The site on this bacterial ammonia monooxygenase poses a mixed chemical problem. Greasy side chains sit among polar groups on a set of strands, beside a tail rich in aspartate. A binder has to cover the hydrophobic parts without leaving the polar ones short of hydrogen-bond partners. All structures and outcomes here are computed predictions, not assay results.

The target sequence: MAKLMEIINGKTFSHIFFCPGCQCGHGVNVKPDNQAPVWTLVGTLDNPTVQPSIRVQSGNEHGPTVCHSFITDGKIQFLSDCTHALAGQTVELPDMDD

The starting binder, an antibody Fv: VH: QVQLVQSGAEVKKPGSSVKVSCKASGGTFSDMAISWVRQAPGQGLEWMGWIIPGLDITNYAQKFQGRVIITADESSNTAYMELNSLKSEDTAVYYCAKSYFKILSPGSFLFDNIFDIWGQGTMVTVSS VL: DIVLTQTPLSLPVSLGDQASISCRSSQSLLSSNGENYLHWYLQKPGQSPKLLIYKASNRFSGVPDRFSGSGSGTDFTLKISRVEAEDLGVYFCSQSGYMTTATFGAGTKLELK

Predicted complex (target, then binder):
Amino acid sequence: MAKLMEIINGKTFSHIFFCPGCQCGHGVNVKPDNQAPVWTLVGTLDNPTVQPSIRVQSGNEHGPTVCHSFITDGKIQFLSDCTHALAGQTVELPDMDD
Amino acid sequence: QVQLVQSGAEVKKPGSSVKVSCKASGGTFSDMAISWVRQAPGQGLEWMGWIIPGLDITNYAQKFQGRVIITADESSNTAYMELNSLKSEDTAVYYCAKSYFKILSPGSFLFDNIFDIWGQGTMVTVSS
Amino acid sequence: DIVLTQTPLSLPVSLGDQASISCRSSQSLLSSNGENYLHWYLQKPGQSPKLLIYKASNRFSGVPDRFSGSGSGTDFTLKISRVEAEDLGVYFCSQSGYMTTATFGAGTKLELK
């Protein structure tokens, strides 16, 4: 079951995933030709490793939010600076088609 | 206030194609996700697929893979559903519906298949 | 494939009755964040469906408080505390996977005795 979804013609994101900490979609780009920061994807879409870390900063009605993670071998490791309930935990990256 | 207005009813012969339009007003089209759902007479609801124009991505129900094409034209705020190789079993009311979609920040977005606004429906009748 | 099974398929009532509609999923709809991705729609005769309840228990804007949703995992219930004439129609439960698919139950027709 794929944990990343590839966006064939994406200009900002080449791949997207569901973040169980934020309960929303996040995107990364692996295409060096895009006008966007570039990550490295190794492994398969079923069992991905994405490098370097993924840091998403935003806000809500309670103040600033941070989601900071590593994706390794199909797992997502949340760093302690996350503002959501899974901070400091490692869980399976959810399947996109399940 | 978002409204979805669909094209008018169609009568088609088996083997032909139909293309139904769904025009959105009252919102920002690139921040919408549009699903197509059909309902055969006296039957339940059947999800066909969605498009997220702002991310330029689509997804189709497996039953319709290869027969359905969902597209969008951002200049006219209109989504389209084309169903090919029509059969009598494709006689149904076809709805477009807006799914919740929101860009939260750079690198994150929210989407689900929760249909909060529906079009009025388009009856497609397939008969010889 | 997630299958939603609604019971009953037809629910005859008198106005003012309490009504209860069940939806059972072949797989758990509970996500790791504690949310259940199960939703309820009402389709009145001759109309498009309308959202009533999202994520098991949240009433959509404008939905009267006589409607309530409950349940978790595989078993979900929609309750109407006092049925009014405007509540008659077909109720559908629906599940959604993130970024993937949606499915619907077969529907429950709420109708007058």
């Amino acid at each position: 079951m794929a944990k990343l979804m590839e966006i064939i013609n994406g200009k900002t994101f080449s791949h997207i995933f569901f973040c169980p900490g934020c309960q929303c979609g996040h995107g990364v780009n692996v295409k060096p030709d895009n006008q966007a920061p570039v990550w490295t994807l190794v492994g398969t879409l079923d069992n991905p490793t994405v490098q370097p870390s993924i840091r998403v900063q935003s806000g809500n009605e309670h103040g600033p939010t941070v989601c900071h993670s590593f994706i390794t071998d199909g797992k997502i490791q949340f760093l302690s600076d996350c503002t959501h309930a899974l901070a400091g935990q490692t869980v399976e990256l959810p399947d996109m088609d399940d | 206030q978002v409204q979805l207005v669909q094209s008018g009813a169609e009568v088609k012969k088996p083997g032909s194609s139909v293309k139904v339009s769904c025009k959105a007003s009252g919102g920002t089209f690139s921040d919408m996700a549009i699903s197509w759902v059909r309902q055969a007479p006296g039957q339940g609801l059947e999800w066909m697929g969605w498009i997220i124009p702002g991310l330029d991505i689509t997804n189709y129900a497996q039953k319709f893979q290869g027969r359905v094409i969902i597209t969008a034209d951002e200049s006219s705020n209109t989504a389209y559903m084309e169903l090919n190789s029509l059969k009598s079993e494709d006689t149904a009311v076809y709805y477009c519906a807006k799914s919740y979609f929101k860009i939260l920040s750079p690198g994150s977005f929210l989407f689900d298949n929760i249909f909060d606004i529906w079009g009025q429906g388009t009856m497609v009748t397939v008969s010889s | 494939d997630i299958v939603l099974t609604q019971t009953p398929l037809s629910l005859p009532v008198s106005l003012g009755d309490q009504a209860s509609i069940s939806c059972r999923s072949s797989q758990s709809l509970l996500s790791s964040n504690g949310e259940n991705y199960l939703h309820w729609y009402l389709q009145k005769p001759g109309q498009s469906p309308k959202l009533l309840i999202y994520k098991a228990s949240n009433r959509f804007s404008g939905v009267p408080d006589r409607f309530s949703g409950s349940g978790s995992g595989t078993d979900f219930t929609l309750k109407i505390s006092r049925v009014e004439a405007e509540d008659l129609g077909v109720y559908f439960c629906s599940q959604s996977g993130y970024m993937t698919t949606a499915t619907f139950g077969a529907g429950t027709k709420l109708e007058l005795k």

Binder residues carry H: or L: for the heavy or light chain, and target residues have no prefix. Numbering runs sequentially along each chain. Each candidate is built on the baseline, the best design so far. That is initially the starting Fv, which the model cannot place confidently on the target.

## Candidate 1: L:N33D

L:N33D leaves predicted binding about the same. Swapping an amide for a carboxylate adds negative charge to CDR-L1, but neither version has a reliable pose, so there are no contacts to compare. The baseline stays.

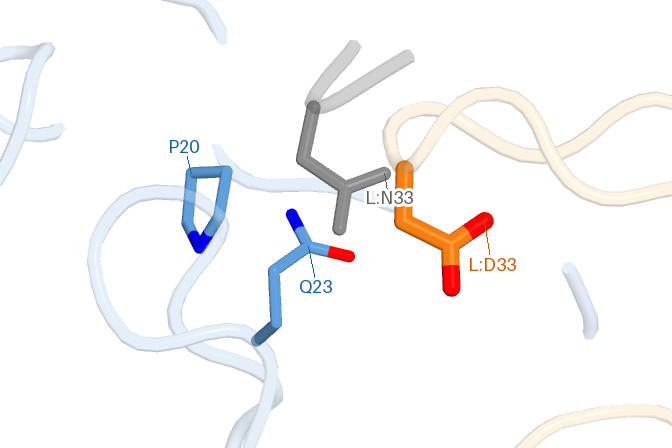
L:N33D near Pro20 and Gln23, with the old side chain gray, the new one orange and target residues blue. Dashes in these pictures mark polar contacts in a single prediction; the text counts only contacts that most of the models share.

## Candidate 2: L:G97Y

L:G97Y on the target: a large predicted improvement. The Fv now settles into a pose, yet L:Tyr97 makes no lasting contact with the target. Replacing a flexible glycine may restrict CDR-L3 to a shape that presents its neighbors well. This becomes the baseline.

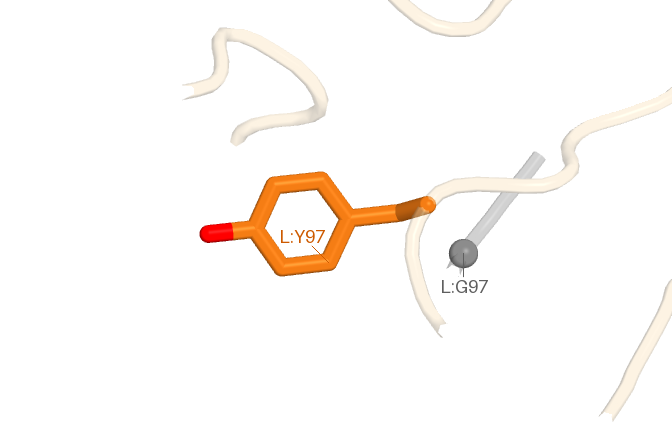
L:G97Y, with no target residue close enough to draw.

## Candidate 3: H:S108W + H:F109Y

If H:S108W + H:F109Y is introduced, binding is predicted to weaken sharply. In the baseline's CDR-H3, H:Ser108 grazes Cys24, Gly25, His26 and Val56. H:Phe109 lies against Phe13, Ile16, Gly25 and His26, and forms a backbone-to-backbone hydrogen bond with Gly25. With both side chains enlarged, the model loses the pose. Crowding is plausible, though this pair alone cannot show where.

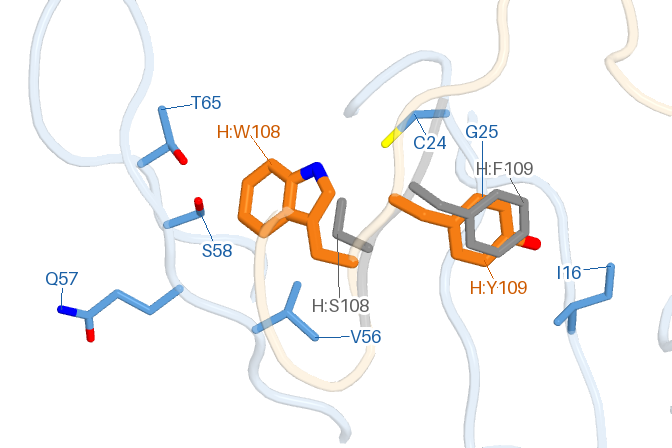
H:S108W + H:F109Y, with nearby Ile16, Cys24, Gly25 and Val56.

## Candidate 4: H:F109Y

Given H:F109Y alone, the model expects greatly diminished binding. One added hydroxyl is enough to erase the confident pose. The phenyl ring's place against Phe13 and Ile16 is largely nonpolar, and probably offers a hydroxyl neither room nor a partner. This could account for candidate 3, leaving the tryptophan's effect unknown.

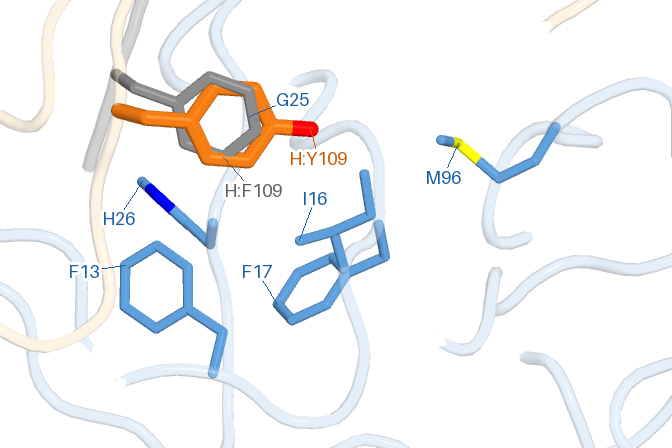
H:F109Y among Phe13, Ile16, Gly25 and His26.

## Candidate 5: L:M99F

L:M99F leaves the Fv a weaker predicted binder. L:Met99 in CDR-L3 rests on Met96, and phenylalanine keeps that contact while reaching Phe18 and Gly25. The wider contact does not pay, perhaps because a rigid ring fits less comfortably than a flexible chain.

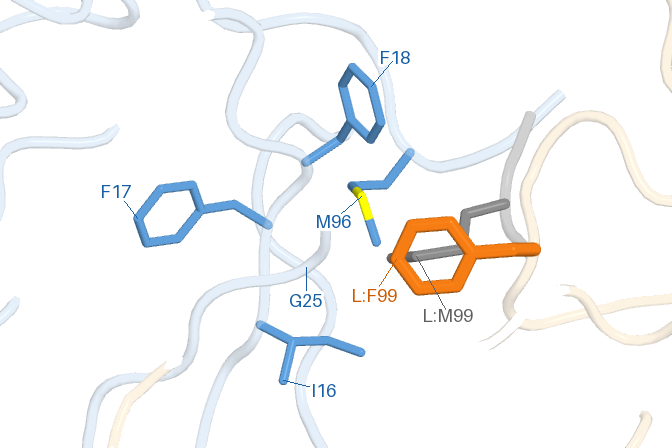
L:M99F beside Phe18, Gly25 and Met96.

## Candidate 6: H:F109Y + L:S32P

H:F109Y + L:S32P on the target: probable severe impairment. Proline removes the hydroxyl from L:Ser32, a CDR-L1 residue that hydrogen-bonds to Gln23, and no dependable pose remains. The tyrosine does that much by itself, so we learn only that proline fails to rescue it.

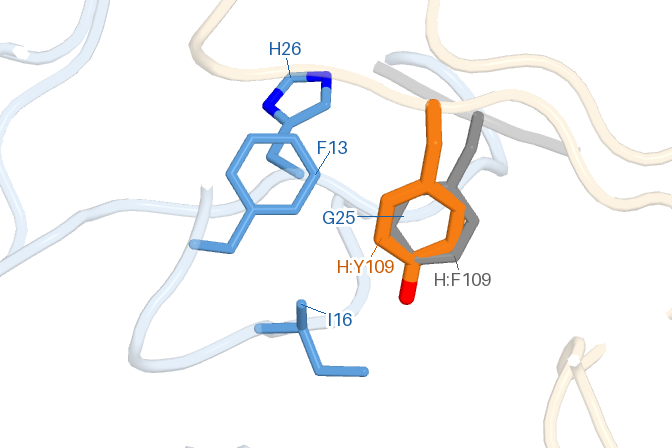
H:F109Y near Phe13, Ile16, Gly25 and His26.

## Candidate 7: H:L110F + L:S32H

With H:L110F + L:S32H introduced, binding is expected to weaken. H:Leu110 in CDR-H3 brushes Gln23 and Cys24, while phenylalanine brushes only Gln23. L:His32 gives up serine's bond to Gln23 and finds no stable replacement. H:Ser108 gains a hydrogen bond to His26, evidently too little to compensate. Either substitution could be responsible.

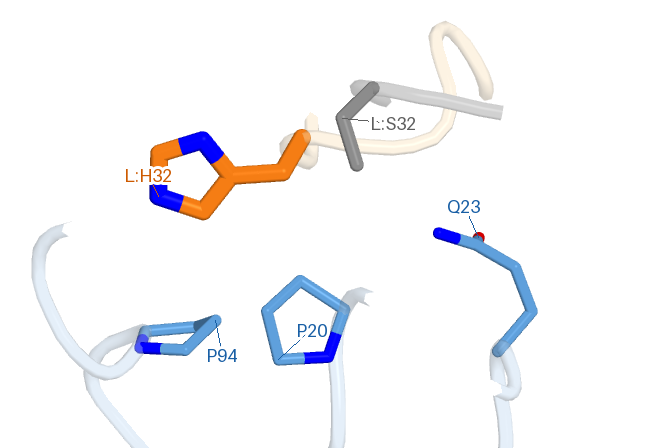
L:S32H near Pro20, Gln23 and Pro94.

## Candidate 8: H:S105Y

Given H:S105Y, the model expects much poorer binding. H:Ser105 in CDR-H3 hydrogen-bonds to the Gln57 backbone and sits against Ser58. Tyrosine touches both residues but loses the bond, even as H:Ser108 gains a bond to His26 and packing with Val56. A short side chain seems to suit this close approach to the strand, where tyrosine holds its hydroxyl too far out.

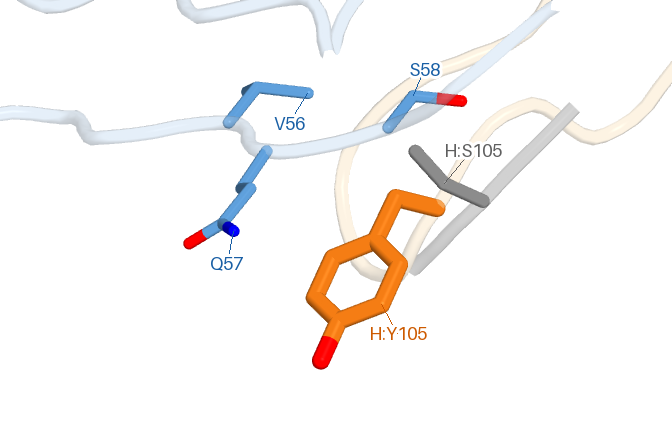
H:S105Y alongside Val56, Gln57 and Ser58.

## Candidate 9: L:S32T + L:Y98L

L:S32T + L:Y98L leaves predicted binding weaker. L:Tyr98 in CDR-L3 lies along the tail, from Asp95 to Asp98, whereas leucine contacts Phe18 and Pro94. L:Thr32 trades Gln23 for hydrogen bonds to the Pro20 and Gly21 backbone and packing with Leu86. The backbone bonds from L:Asp1 and L:Ile2 to Asp98 disappear, as does H:Phe109's contact with His26. The binder appears to have shifted, and the blame cannot be divided.

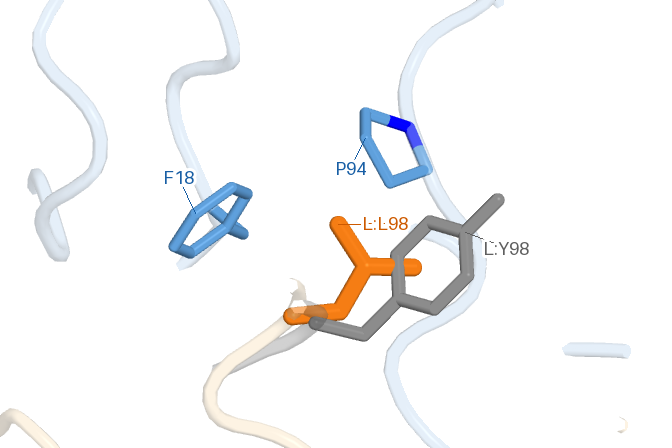
L:Y98L near Phe18 and Pro94, with the old binder laid onto the new pose.

## Candidate 10: L:M99L

L:M99L on the target: probable impairment. Leucine touches Met96 just as methionine does, so the contacts do not explain the drop. With both a ring and a branched chain faring worse, methionine's slender, adaptable shape may be what counts.

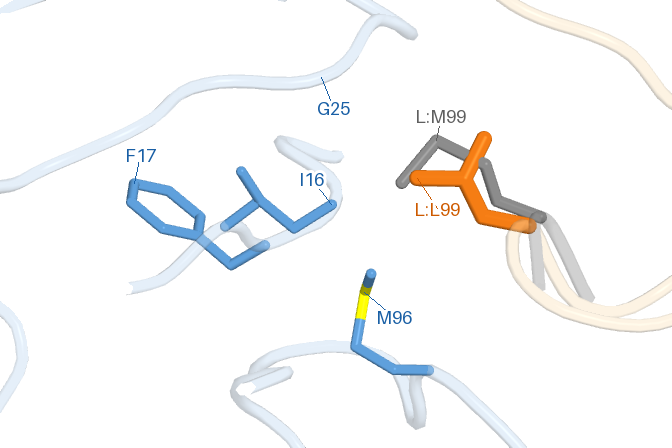
L:M99L near Ile16, Phe17, Gly25 and Met96.

## Candidate 11: L:N33Q + L:T100Y

If L:N33Q + L:T100Y goes in, binding is predicted to fall steeply. L:Asn33 both touches and hydrogen-bonds to Gln23. L:Thr100 in CDR-L3 nestles against Met5 and Met96 and bonds to the Met96 backbone. After the change there is no confident pose. Both replacements push a polar group farther out, and either could spoil a short-range fit.

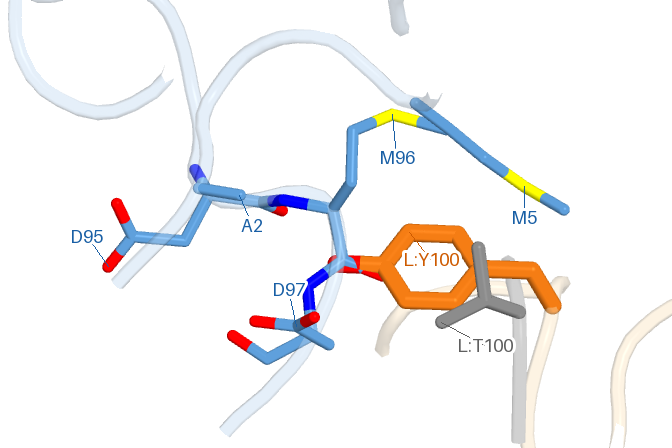
L:T100Y near Met5, Asp95, Met96 and Asp97, with the variant laid onto the earlier design's pose.

## Candidate 12: L:S32F

Given L:S32F, the model expects diminished binding. The ring meets Pro20 but cannot make serine's hydrogen bond to Gln23, although L:Ser31 picks one up. Every replacement tried here gives up that bond or the whole pose, and this lone substitution is the clearest hint that serine's small polar side chain matters.

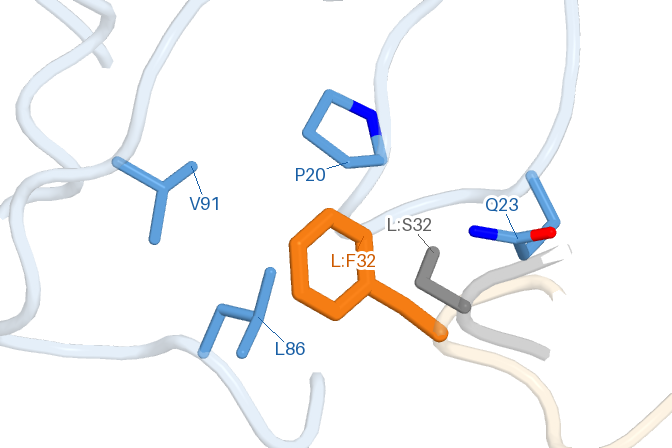
L:S32F near Pro20, Gln23, Leu86 and Val91.

## Candidate 13: L:Y37R

L:Y37R leaves the Fv a stronger predicted binder, and becomes the baseline. Neither residue at this CDR-L1 position holds a contact with the target. Positive charge might complement the acidic tail from a distance, or arginine might alter how the loops pack, but the contacts cannot say.

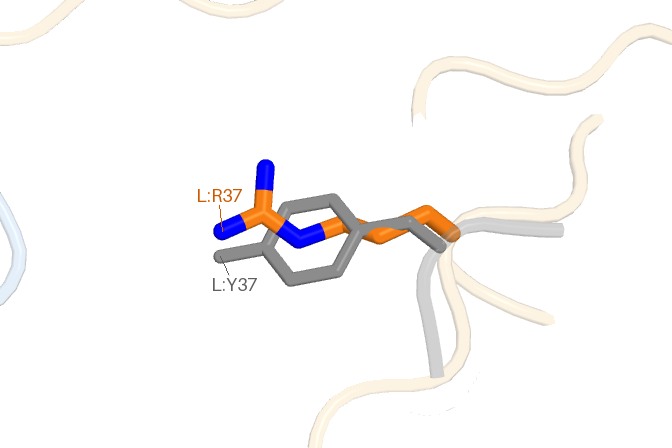
L:Y37R, with no target residue within drawing range.

## Candidate 14: H:I52L + H:Y100F

H:I52L + H:Y100F on the target: probable improvement. One reshapes a hydrophobic side chain in CDR-H2, and the other removes a hydroxyl from CDR-H3. Neither position steadily touches the target before or after, so better packing within the antibody is only a guess. Both carry forward, their contributions unseparated.

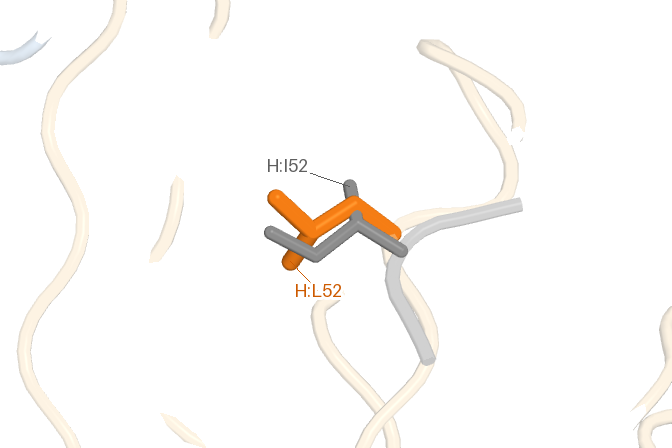
H:I52L, with no target residue near enough to show.

## Candidate 15: H:T28S + L:Y98K

If H:T28S + L:Y98K is introduced, binding is expected to weaken greatly. H:Thr28 in CDR-H1 has no regular target contact, nor does its replacement. Lysine might seem a natural partner for aspartates, but it only skims Asp95 and Asp98, giving up tyrosine's broad contact with the tail. L:Asn33's bond to Gln23 and H:Leu110's contact with Cys24 also go. Lysine is the likelier cause, though it is not tested alone.

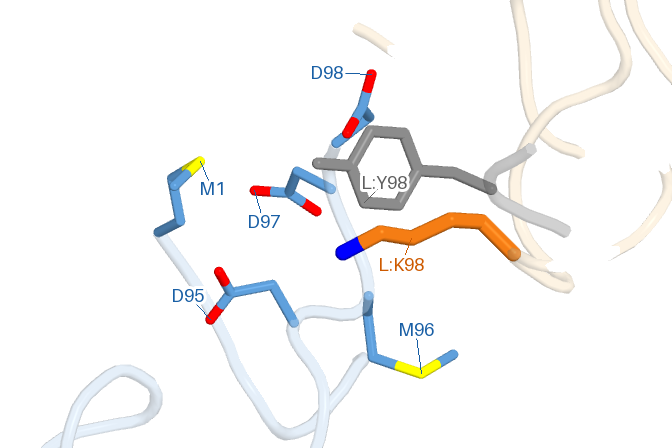
L:Y98K beside Asp95, Met96, Asp97 and Asp98.

## Candidate 16: H:F29L + H:G107Q

Given H:F29L + H:G107Q, the model expects improved binding, and the pair joins the baseline. H:Phe29 in CDR-H1 makes no steady target contact, and neither does leucine. In CDR-H3, H:Gly107 hydrogen-bonds through its backbone to His26 and to the Gly27 backbone. Glutamine keeps the Gly27 bond, drops the other and adds packing against Val56.

Nearby, H:Phe109 picks up contact with Phe13, while H:Ser105 loses its Gln57 bond and H:Leu110 leaves Cys24. Covering Val56 may help, but neither substitution is isolated. The serine's bond is apparently dispensable here, so bulk may be part of candidate 8's problem.

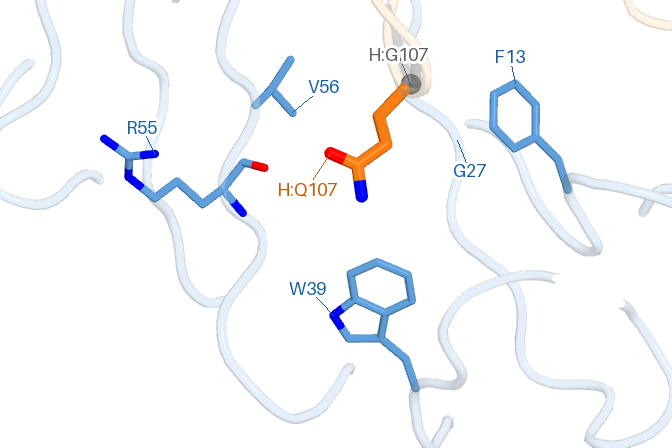
H:G107Q near Phe13, Gly27, Arg55 and Val56.

## Candidate 17: L:Y98S

L:Y98S leaves predicted binding far weaker. Serine retains just a glancing contact with Asp98. H:Asn59 loses Met5, and H:Leu104 loses Cys24 and its backbone bond to Ser58. New contacts, from L:Ser32 to Pro20 and Leu86 and from L:Thr100 to Asp97, do not make up for this. Together with the leucine and lysine variants, this suggests that tyrosine's broad ring holds the tail and steadies the whole interface.

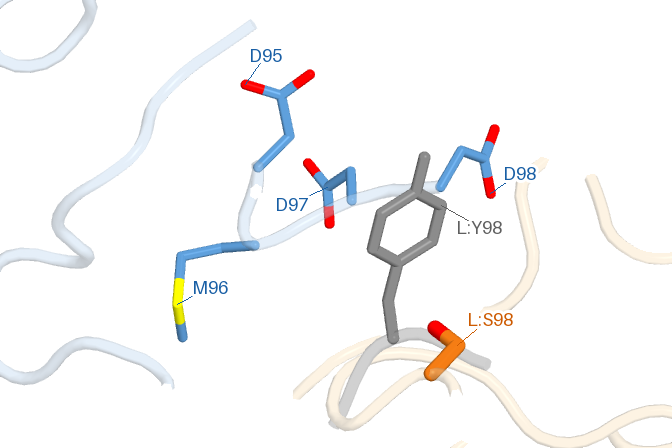
L:Y98S beside Asp95, Met96, Asp97 and Asp98.

## Candidate 18: L:S31H

L:S31H on the target: a probable wash. Serine at this CDR-L1 position has no persistent contact, and histidine reaches Phe18 with no clear predicted benefit. The position seems to tolerate a ring without needing one. The baseline stays.

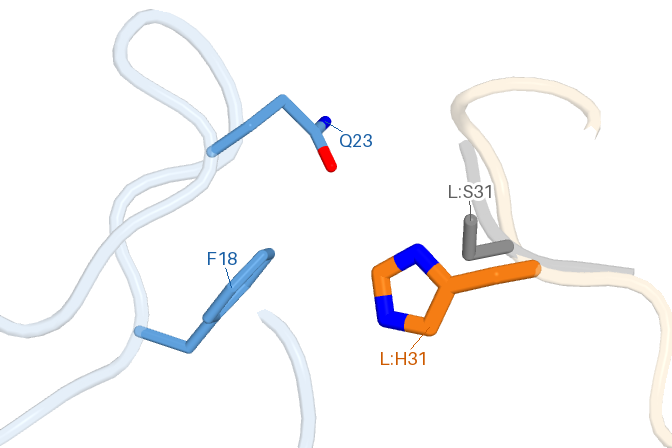
L:S31H near Phe18 and Gln23.

## What the predictions favor

The best design is candidate 16, which carries L:G97Y + L:Y37R + H:I52L + H:Y100F + H:F29L + H:G107Q. It has a confident modelled interface and is predicted to bind far better than the start.

Its sequence: VH: QVQLVQSGAEVKKPGSSVKVSCKASGGTLSDMAISWVRQAPGQGLEWMGWILPGLDITNYAQKFQGRVIITADESSNTAYMELNSLKSEDTAVYYCAKSFFKILSPQSFLFDNIFDIWGQGTMVTVSS VL: DIVLTQTPLSLPVSLGDQASISCRSSQSLLSSNGENRLHWYLQKPGQSPKLLIYKASNRFSGVPDRFSGSGSGTDFTLKISRVEAEDLGVYFCSQSYYMTTATFGAGTKLELK

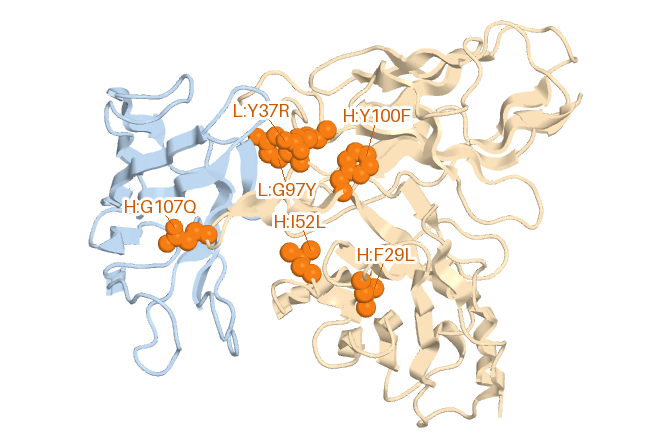
The final complex, with the target pale blue, the binder pale orange and side chains that differ from the start as orange spheres.

Along the strands, the predictions favor a CDR-H3 that pairs backbone with backbone, H:Gln107 with Gly27 and H:Phe109 with Gly25. They favor a plain phenyl ring against Phe13 and Ile16, and small H:Ser105 beside Ser58. H:Leu104 covers Cys24 and bonds to Ser58, while H:Leu55, H:Ile57 and H:Asn59 cover Phe13, Ile7 and Met5 respectively.

On the light chain, they favor aromatic L:Tyr98 along the acidic tail and flexible L:Met99 against Phe18 and Met96. Compact polar residues supply the hydrogen bonds: L:Thr100 to the Met96 backbone, and L:Ser32 and L:Asn33 to Gln23. The backbones of L:Asp1 and L:Ile2 hold Asp98, despite the like charge on L:Asp1.

The predictions argue against adding a hydroxyl to H:Phe109, putting a ring in place of H:Ser105 or L:Ser32, and trading L:Tyr98 for a small or merely charge-complementary side chain. Extra contacts are no guarantee of a gain. The modelled gains come largely with changes just off the interface, such as L:Tyr97 and L:Arg37, that leave its main contacting side chains in place.